The target was a flavin reductase family protein.

Target sequence: MTPASTTASMPPAPRAGDEHAVPHDDFRALMGSHPGGVAVVTTADARGTPYGFTCTALCSVSLDPPQLLVCAAAGGSTLPVLAARGAFTVNLLHGSGRRAAQAFAGPAAERFTTVPWRPGLLTGLPVLPQDAHATAECRVARTVPAGDHTIVIGEVLHTETHVPAAEAAPLLYGMRRYATWPL

Starting minibinder sequence: DELEEYKAYADKNMADLDEMLEEHKETGGKSSSIKSAEGFKAAVAYRKQQLREMYEKLKAEQQ

This is the structural model for those sequences.
Amino acid sequence: MTPASTTASMPPAPRAGDEHAVPHDDFRALMGSHPGGVAVVTTADARGTPYGFTCTALCSVSLDPPQLLVCAAAGGSTLPVLAARGAFTVNLLHGSGRRAAQAFAGPAAERFTTVPWRPGLLTGLPVLPQDAHATAECRVARTVPAGDHTIVIGEVLHTETHVPAAEAAPLLYGMRRYATWPL
Amino acid sequence: DELEEYKAYADKNMADLDEMLEEHKETGGKSSSIKSAEGFKAAVAYRKQQLREMYEKLKAEQQ
């Protein structure tokens, strides 16, 4: 009993370049007012060369099976490696890991030379045990291109806790600044 | 050259895995979602096998 006028009457959303499109600054302000945790997503090629980027676009997807998503820039160097590897690691940063967040948002040459890391148990992918309070090793379950980013859905295969929950003070980002979750 | 670089990488990984196994024993598995000593040891063994298989694959490609 859906009249043909319901969903078909919904106007299409404006696109980039339309005079009615949401300006990029307004969109960034909107999303910036939604503070969240900060992660470093890592992977490696077949030879073990590590890649990674700082990510705030992380979401829990499913409990059974355990799945999460991250969003990777379509033009970034990490996404093709992550897709070819079929695996990645999520490093949930502690408040003391702000410099790691900045390094993985900056020049690629400085990322793995300045941030301590070791291979993960199941995947061999980089784990940041000094800067992360917890990590998850993931298998890529699906990728969904979405404009200038790709949604990467991962099944979580293994987790590690590096800081006891009572001492964990996760790194947050929002309102154009970093903060630390209060204990 | 490429094979030697991979071997150095794989040897380092295997040493790291041995350290992880010892840490798991010392903490009773509390820091890992793989709680049992048997499960963790099996995961280490599997990862070591993957490293050896890749080494043999690269070696065969060079020859």

All structures and effects on binding described here were computed, and none was measured.

The first design combined N13S and S31I. Asn13, in the binder's first helix, had rested against target Pro119, while Ser31, in the loop between the helices, had formed a backbone-to-backbone hydrogen bond with target Thr161. According to the model, the pair likely had no effect on binding, and the starting sequence remained the current lead. Ser13 only grazed the proline, and Ile31 kept the hydrogen bond, presumably because a bond between main-chain atoms can tolerate quite different side chains.

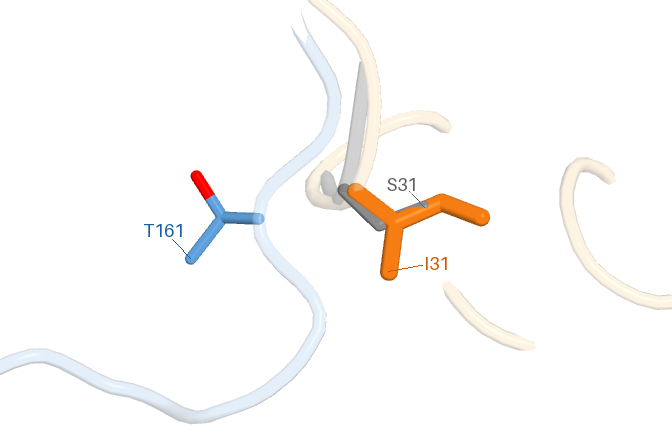
The S31I edit beside target Thr161, with the old side chain in gray, the new one in orange and the target in blue. Throughout, dashed lines are the polar contacts of just the one model drawn; the text counts only contacts that most of the models share.

The edit L58I replaced a leucine in the second helix that had only brushed target Arg47. When assessed, this binder was predicted to outperform the current lead, and it took over that role. Ile58 lay against target Arg47, binder Glu61 gained a salt bridge to the same residue, and the binder's own Arg47 reached target Gly124. Isoleucine branches closer to the backbone than leucine, and that shape may have fitted the aliphatic stem of the target arginine better.

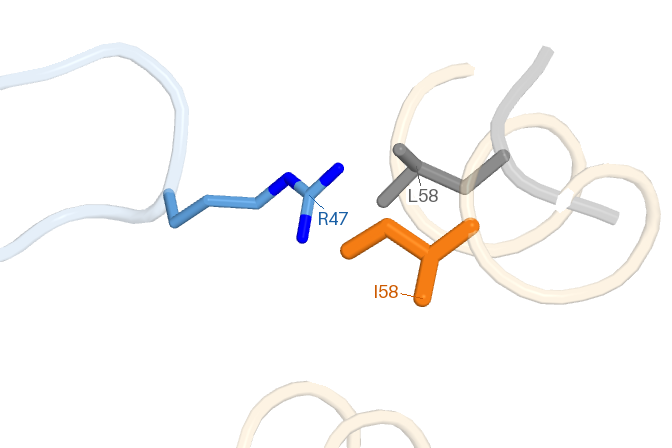
The L58I edit beside target Arg47.

With Ile58 carried forward, I34Y and A43I enlarged two binder residues: Ile34 in the loop, which had contacted target His158, and Ala43 in the second helix, which had contacted target Leu121. Against the current lead, the variant lost on predicted affinity. Tyr34 met Leu121 instead of His158, Ile43 touched target Leu121 and Leu122, and binder Arg47 left target Gly124. The added bulk may have disturbed the fit around the two leucines, although neither edit could be blamed separately.

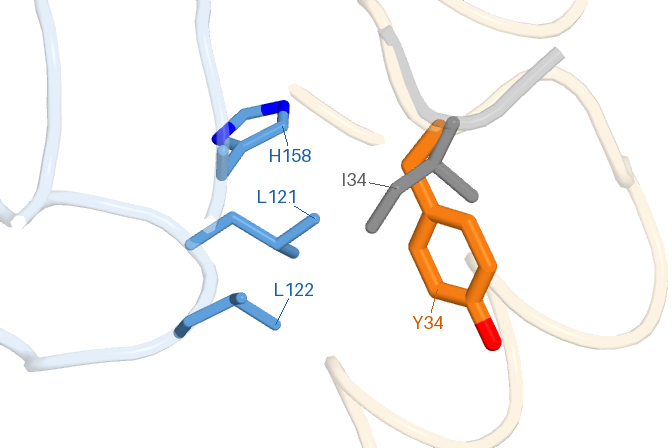
The I34Y edit with target Leu121, Leu122 and His158.

The edits E2F and E61V removed two glutamates, one near each end of the binder, that had both formed salt bridges with target Arg47. The model indicated that this likely diminished binding. Phe2 lay against the arginine, but Val61 made no lasting contact, and binder Arg47, Met54 and Ile58 lost their packing against target Gly124, Ala46 and Arg47, respectively. The charge pairs had plausibly helped to hold the end of the second helix in place.

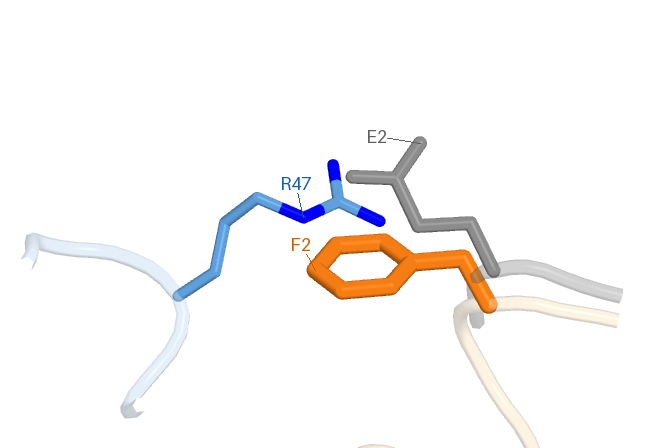
The E2F edit beside target Arg47.

The next design paired F40L with A43Y, at second-helix positions where Phe40 and Ala43 had both leaned on target Leu121. On assessment, the binder was predicted to fall far short of the current lead. It could not be placed reliably on the target, so its contacts were unknown. Shrinking one side chain while greatly enlarging its neighbour one turn away may have spoiled the surface that received the leucine.

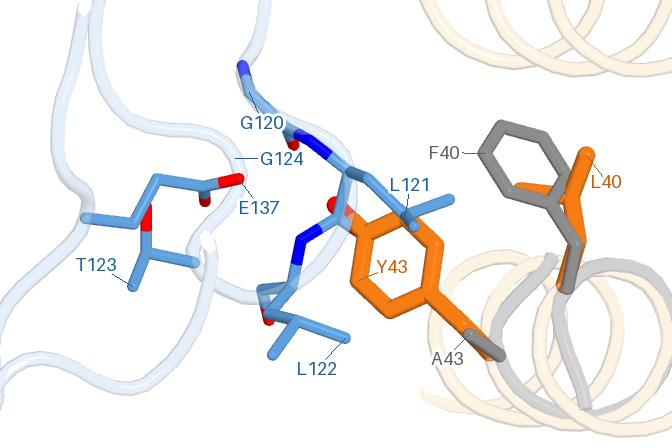
The A43Y and F40L edits laid onto the earlier design's pose, with target Gly120, Leu121, Leu122, Thr123, Gly124 and Glu137.

The edit N13E introduced a negative charge where binder Asn13 had met target Pro119. The variant tied with the current lead on computed affinity and was not retained. Glu13 still rested on the proline, while binder Arg47 lost touch with target Gly124. Together with the earlier serine variant, this suggested that position 13 accepted polar side chains of varied length and charge.

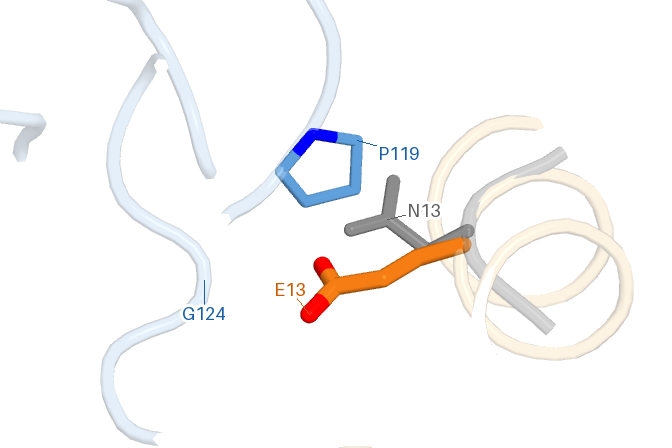
The N13E edit with target Pro119 and Gly124.

In I34K, lysine replaced the loop isoleucine that had packed against target His158. By the model's account, the edit likely weakened binding severely, and no dependable bound arrangement emerged. As the edit was made alone, it pointed directly to position 34. A compact nonpolar side chain probably suited this site better than a long, charged one, which is costly to withdraw from water.

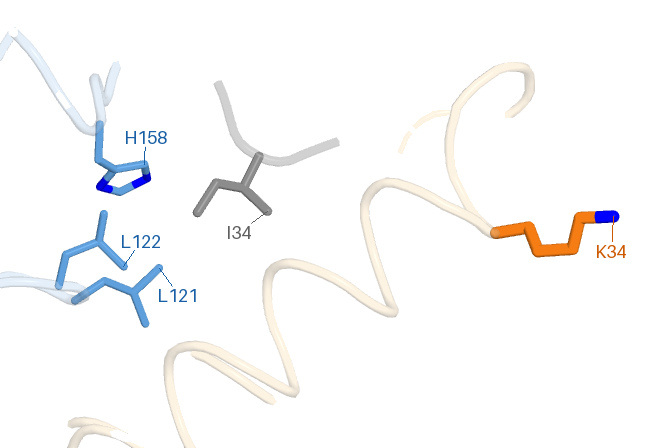
The I34K edit laid onto the earlier design's pose, with target Leu121, Leu122 and His158.

The edit R47K altered the binder's Arg47, which had touched target Gly124 from the second helix and lain near the like charge of target Arg85. Once evaluated, the binder was expected to underperform the current lead. Lys47 kept the glycine contact, no longer sat close to Arg85 and hydrogen-bonded to the backbone of target Leu122, while binder Asp16 reached target Arg118. These seemingly favorable changes did not explain the result.

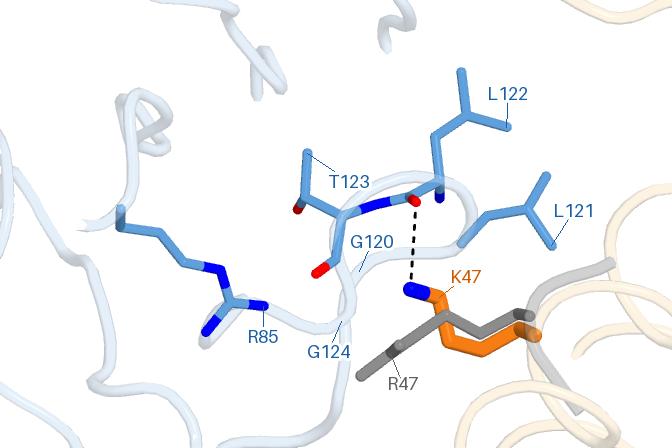
The binder's R47K edit with target Arg85, Gly120, Leu121, Leu122, Thr123 and Gly124.

With D16A, the first helix gave up an aspartate that had lain against target Pro119. In modelled affinity the variant was level with the current lead, which stayed unchanged. Ala16 preserved the proline contact, although binder Arg47 and Met54 drew away from target Gly124 and Ala46. The carboxylate thus appeared dispensable, as might be expected beside a nonpolar proline ring.

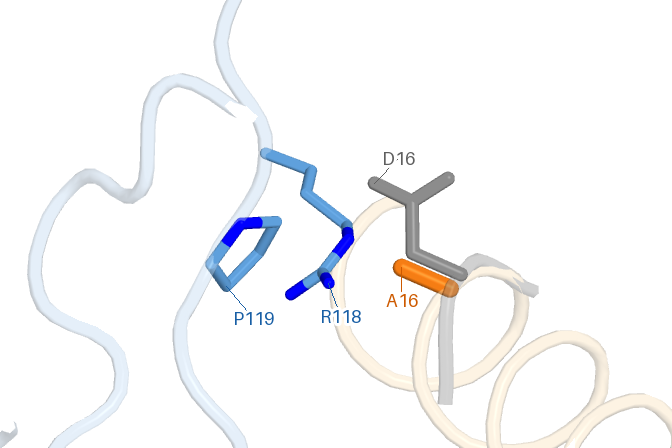
The D16A edit with target Arg118 and Pro119.

The edit A43M lengthened the small binder side chain that had faced target Leu121. The calculations suggested that it greatly diminished binding. Met43 touched both Leu121 and Leu122 of the target, but binder Arg47 moved away from target Arg85 and Gly124, and binder Met54 from target Ala46. The longer side chain may have acted as a wedge, gaining a local contact while displacing the rest of the helix.

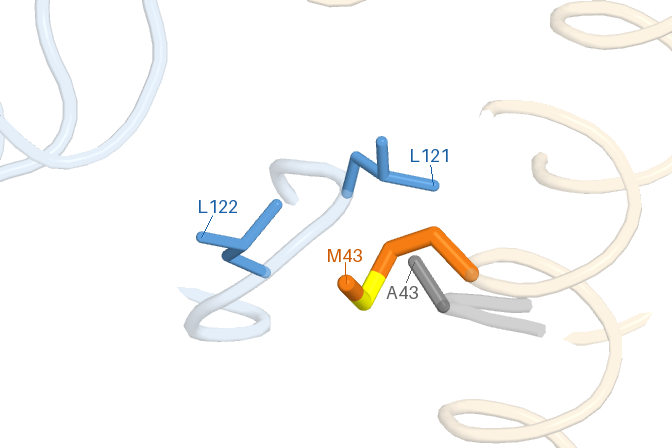
The A43M edit with target Leu121 and Leu122.

The edit S33L changed a loop serine that had nestled against Thr159 in a target strand, with one hydrogen bond between the backbones and another from its hydroxyl to the threonine's backbone. When assessed, the binder was predicted to trail the current lead by a wide margin. It adopted a different pose, in which Leu33 had no stable partner on the target. Leucine is bulkier and lacks a hydroxyl, so it probably could not hold the loop against the strand.

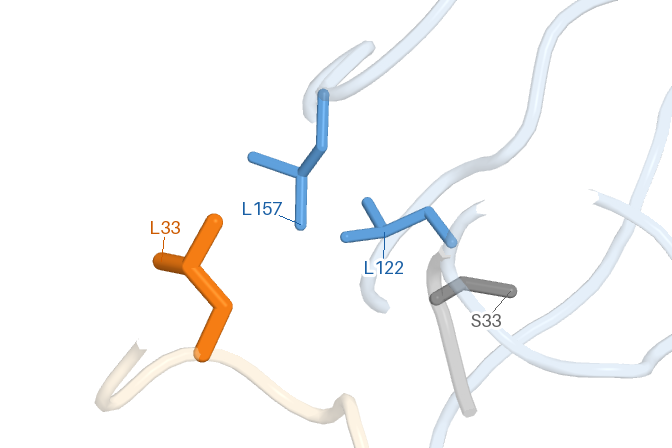
The S33L edit, with the old binder laid onto the new pose and target Leu122 and Leu157 drawn.

Another design joined F40M and A43F, again changing the second-helix phenylalanine and alanine that had shared target Leu121. Against the current lead, it lost heavily on predicted affinity. The model gave no trustworthy placement from which to read contacts. Crowding at position 43 would be consistent with A43M, though the loss of the ring at position 40 may also have contributed.

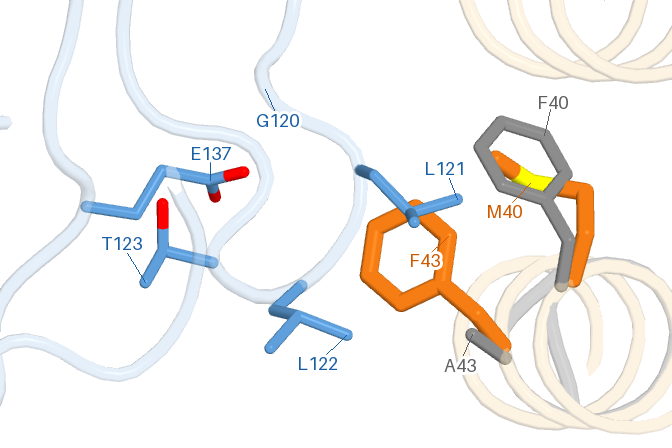
The A43F and F40M edits laid onto the earlier design's pose, with target Gly120, Leu121, Leu122, Thr123 and Glu137.

The edits D16I and S31N replaced the aspartate beside target Pro119 and the serine whose backbone had bonded to target Thr161. According to the model, they likely enhanced binding, and this design became the current lead. Ile16 and Asn31 each kept the earlier contact, while binder Arg47 lost its contact with target Gly124. Isoleucine may have offered the proline a better nonpolar surface, or asparagine may have favored the loop's conformation, but the two contributions were not separated.

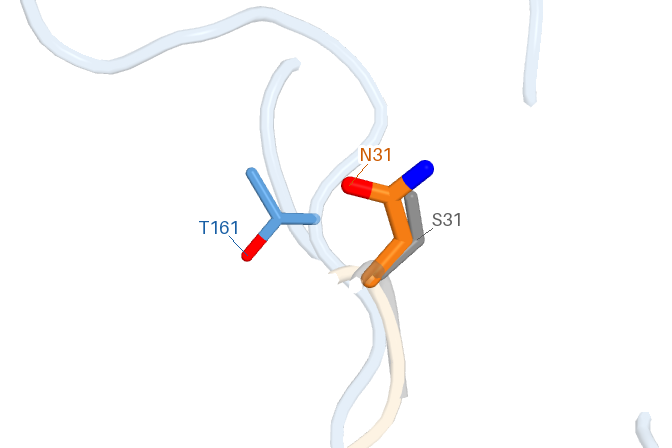
The S31N edit beside target Thr161.

On this background, R47L and I58Q changed the binder arginine near target Arg85 and the isoleucine that had rested on target Arg47. On evaluation, the binder was predicted to perform far below the current lead. Gln58 made no persistent contact, whereas Leu47 settled on target Pro119 and Leu121, which binder Ile16 and Leu17 no longer reached. Binder Tyr9 shifted from target Gly48 to Trp117, and binder Ile34 and Val44 met target Leu122 and Leu121, respectively. Any relief of charge repulsion was apparently outweighed by this rearrangement, to which either edit could have contributed.

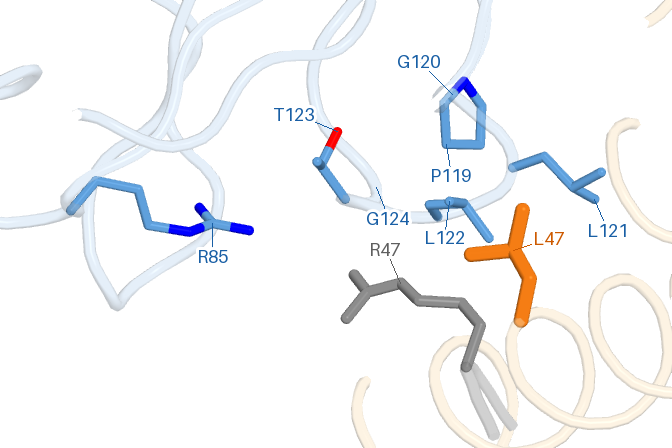
The binder's R47L edit with target Arg85 and the stretch from Pro119 to Gly124.

The edit Q50E placed an acid in the second helix, where Gln50 had only skimmed target Leu122. The variant matched the current lead on computed affinity and was not carried forward. Glu50 remained just as marginal, and binder Met54 lost its contact with target Ala46. Position 50 probably lay too near the edge of the interface for this charge to matter.

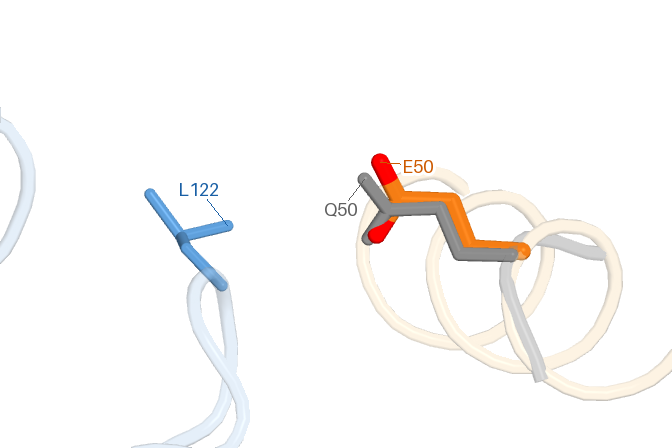
The Q50E edit beside target Leu122.

The edits D1S and Y46K altered the binder's first residue and a second-helix tyrosine, neither of which had engaged the target consistently. From the model's estimate, binding was likely unaffected, and the current lead was kept. Ser1 and Lys46 likewise found no steady partner, which probably accounted for the tolerance, although binder Ile16 gained a contact with target Arg118.

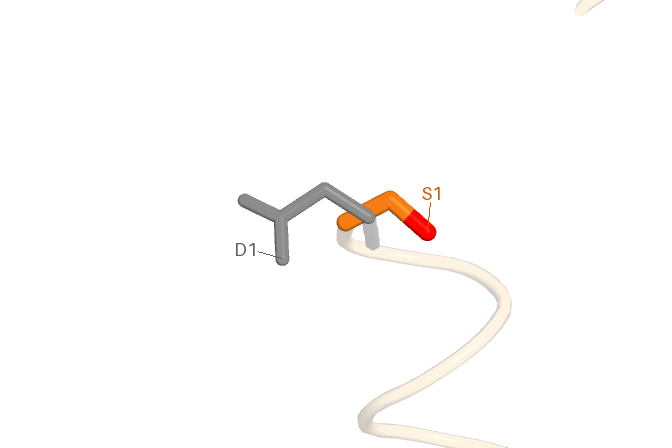
The D1S edit, with no target residue close enough to be drawn.

The pair F40K and M54Q made two second-helix positions polar. Phe40 had contacted target Leu121, and Met54 had contacted target Ala46 and Arg47. When assessed, the binder was expected to underperform the current lead. Lys40 still touched the leucine, while Gln54 stayed on Ala46 and hydrogen-bonded to its backbone but left the arginine. Binder Tyr6 reached target Arg47, and binder Arg47 met target Thr123 and Gly124. These additions seemingly did not compensate for the nonpolar surface lost at one or both positions.

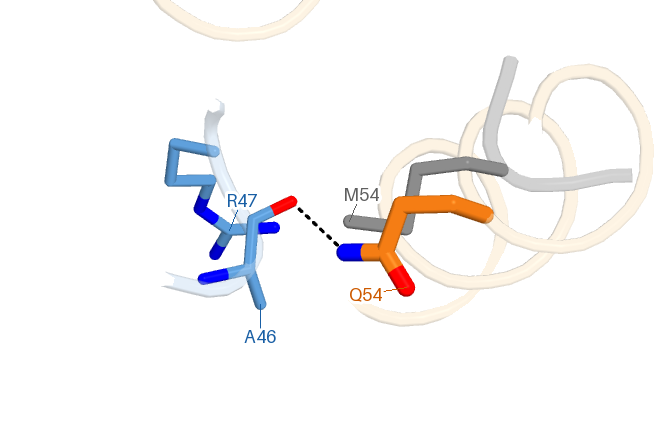
The M54Q edit with target Ala46 and Arg47.

In A43L, leucine replaced the binder alanine that had sat against target Leu121. Compared with the current lead, the variant lost by a large margin on predicted affinity. Leu43 contacted target Leu121 and Leu122, while binder Arg47 moved from target Arg85 to lie against Leu121 and bond to its backbone. Binder Ile16 also reached target Arg118. As with methionine, the likely explanation was that the helix had too little room for a large side chain here.

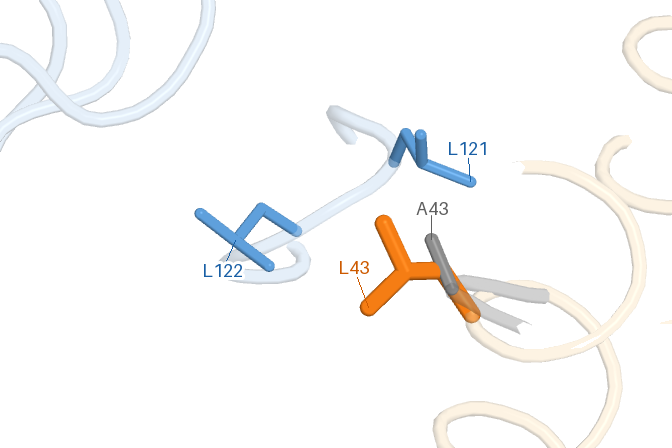
The A43L edit with target Leu121 and Leu122.

The best design overall carried D16I, S31N and L58I. It was predicted to bind far better than the starting sequence, and its interface was modelled with confidence.

Final sequence: DELEEYKAYADKNMAILDEMLEEHKETGGKNSSIKSAEGFKAAVAYRKQQLREMYEKIKAEQQ

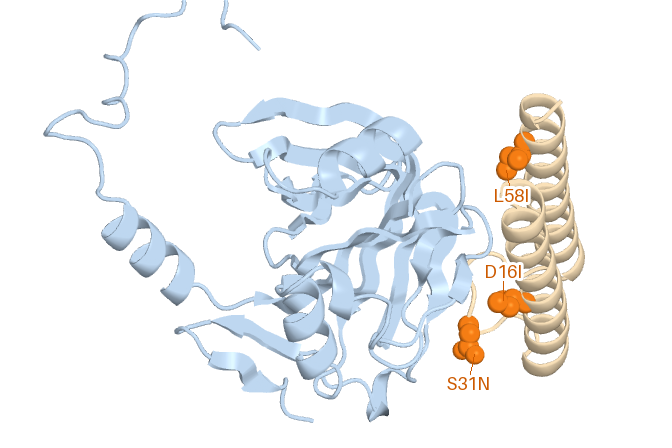
The whole final complex, with the target in pale blue, the binder in pale orange and the side chains that differ from the start as orange spheres.

Taken together, the predictions favored a close-fitting, largely nonpolar surface around target Pro119 and Leu121, supplied by binder Ile16, Leu17, Met20, Phe40 and Ala43. Small size appeared essential at position 43, since every design with a larger residue there fared worse. Phenylalanine was the safest choice at position 40, though it was never edited alone. Along target His158 to Thr161, the predictions favored a loop with a small hydrogen-bonding serine at position 33 and a compact hydrophobic isoleucine at position 34. Position 31 bonded through its backbone and was more permissive, with Asn31 favored in combination with Ile16.

Around target Ala46 and Arg47, the preferred arrangement combined the acids Glu2 and Glu61 with the nonpolar Met54 and Ile58, of which only Ile58 was tested in isolation. Arginine remained the preferred residue at binder position 47 despite the nearby positive charge, whereas positions 1, 13, 46 and 50 tolerated the edits tried. The predictions argued against bulk at positions 33 and 43, lysine at position 34, and giving up the salt bridges or nonpolar packing, even where new contacts appeared in exchange.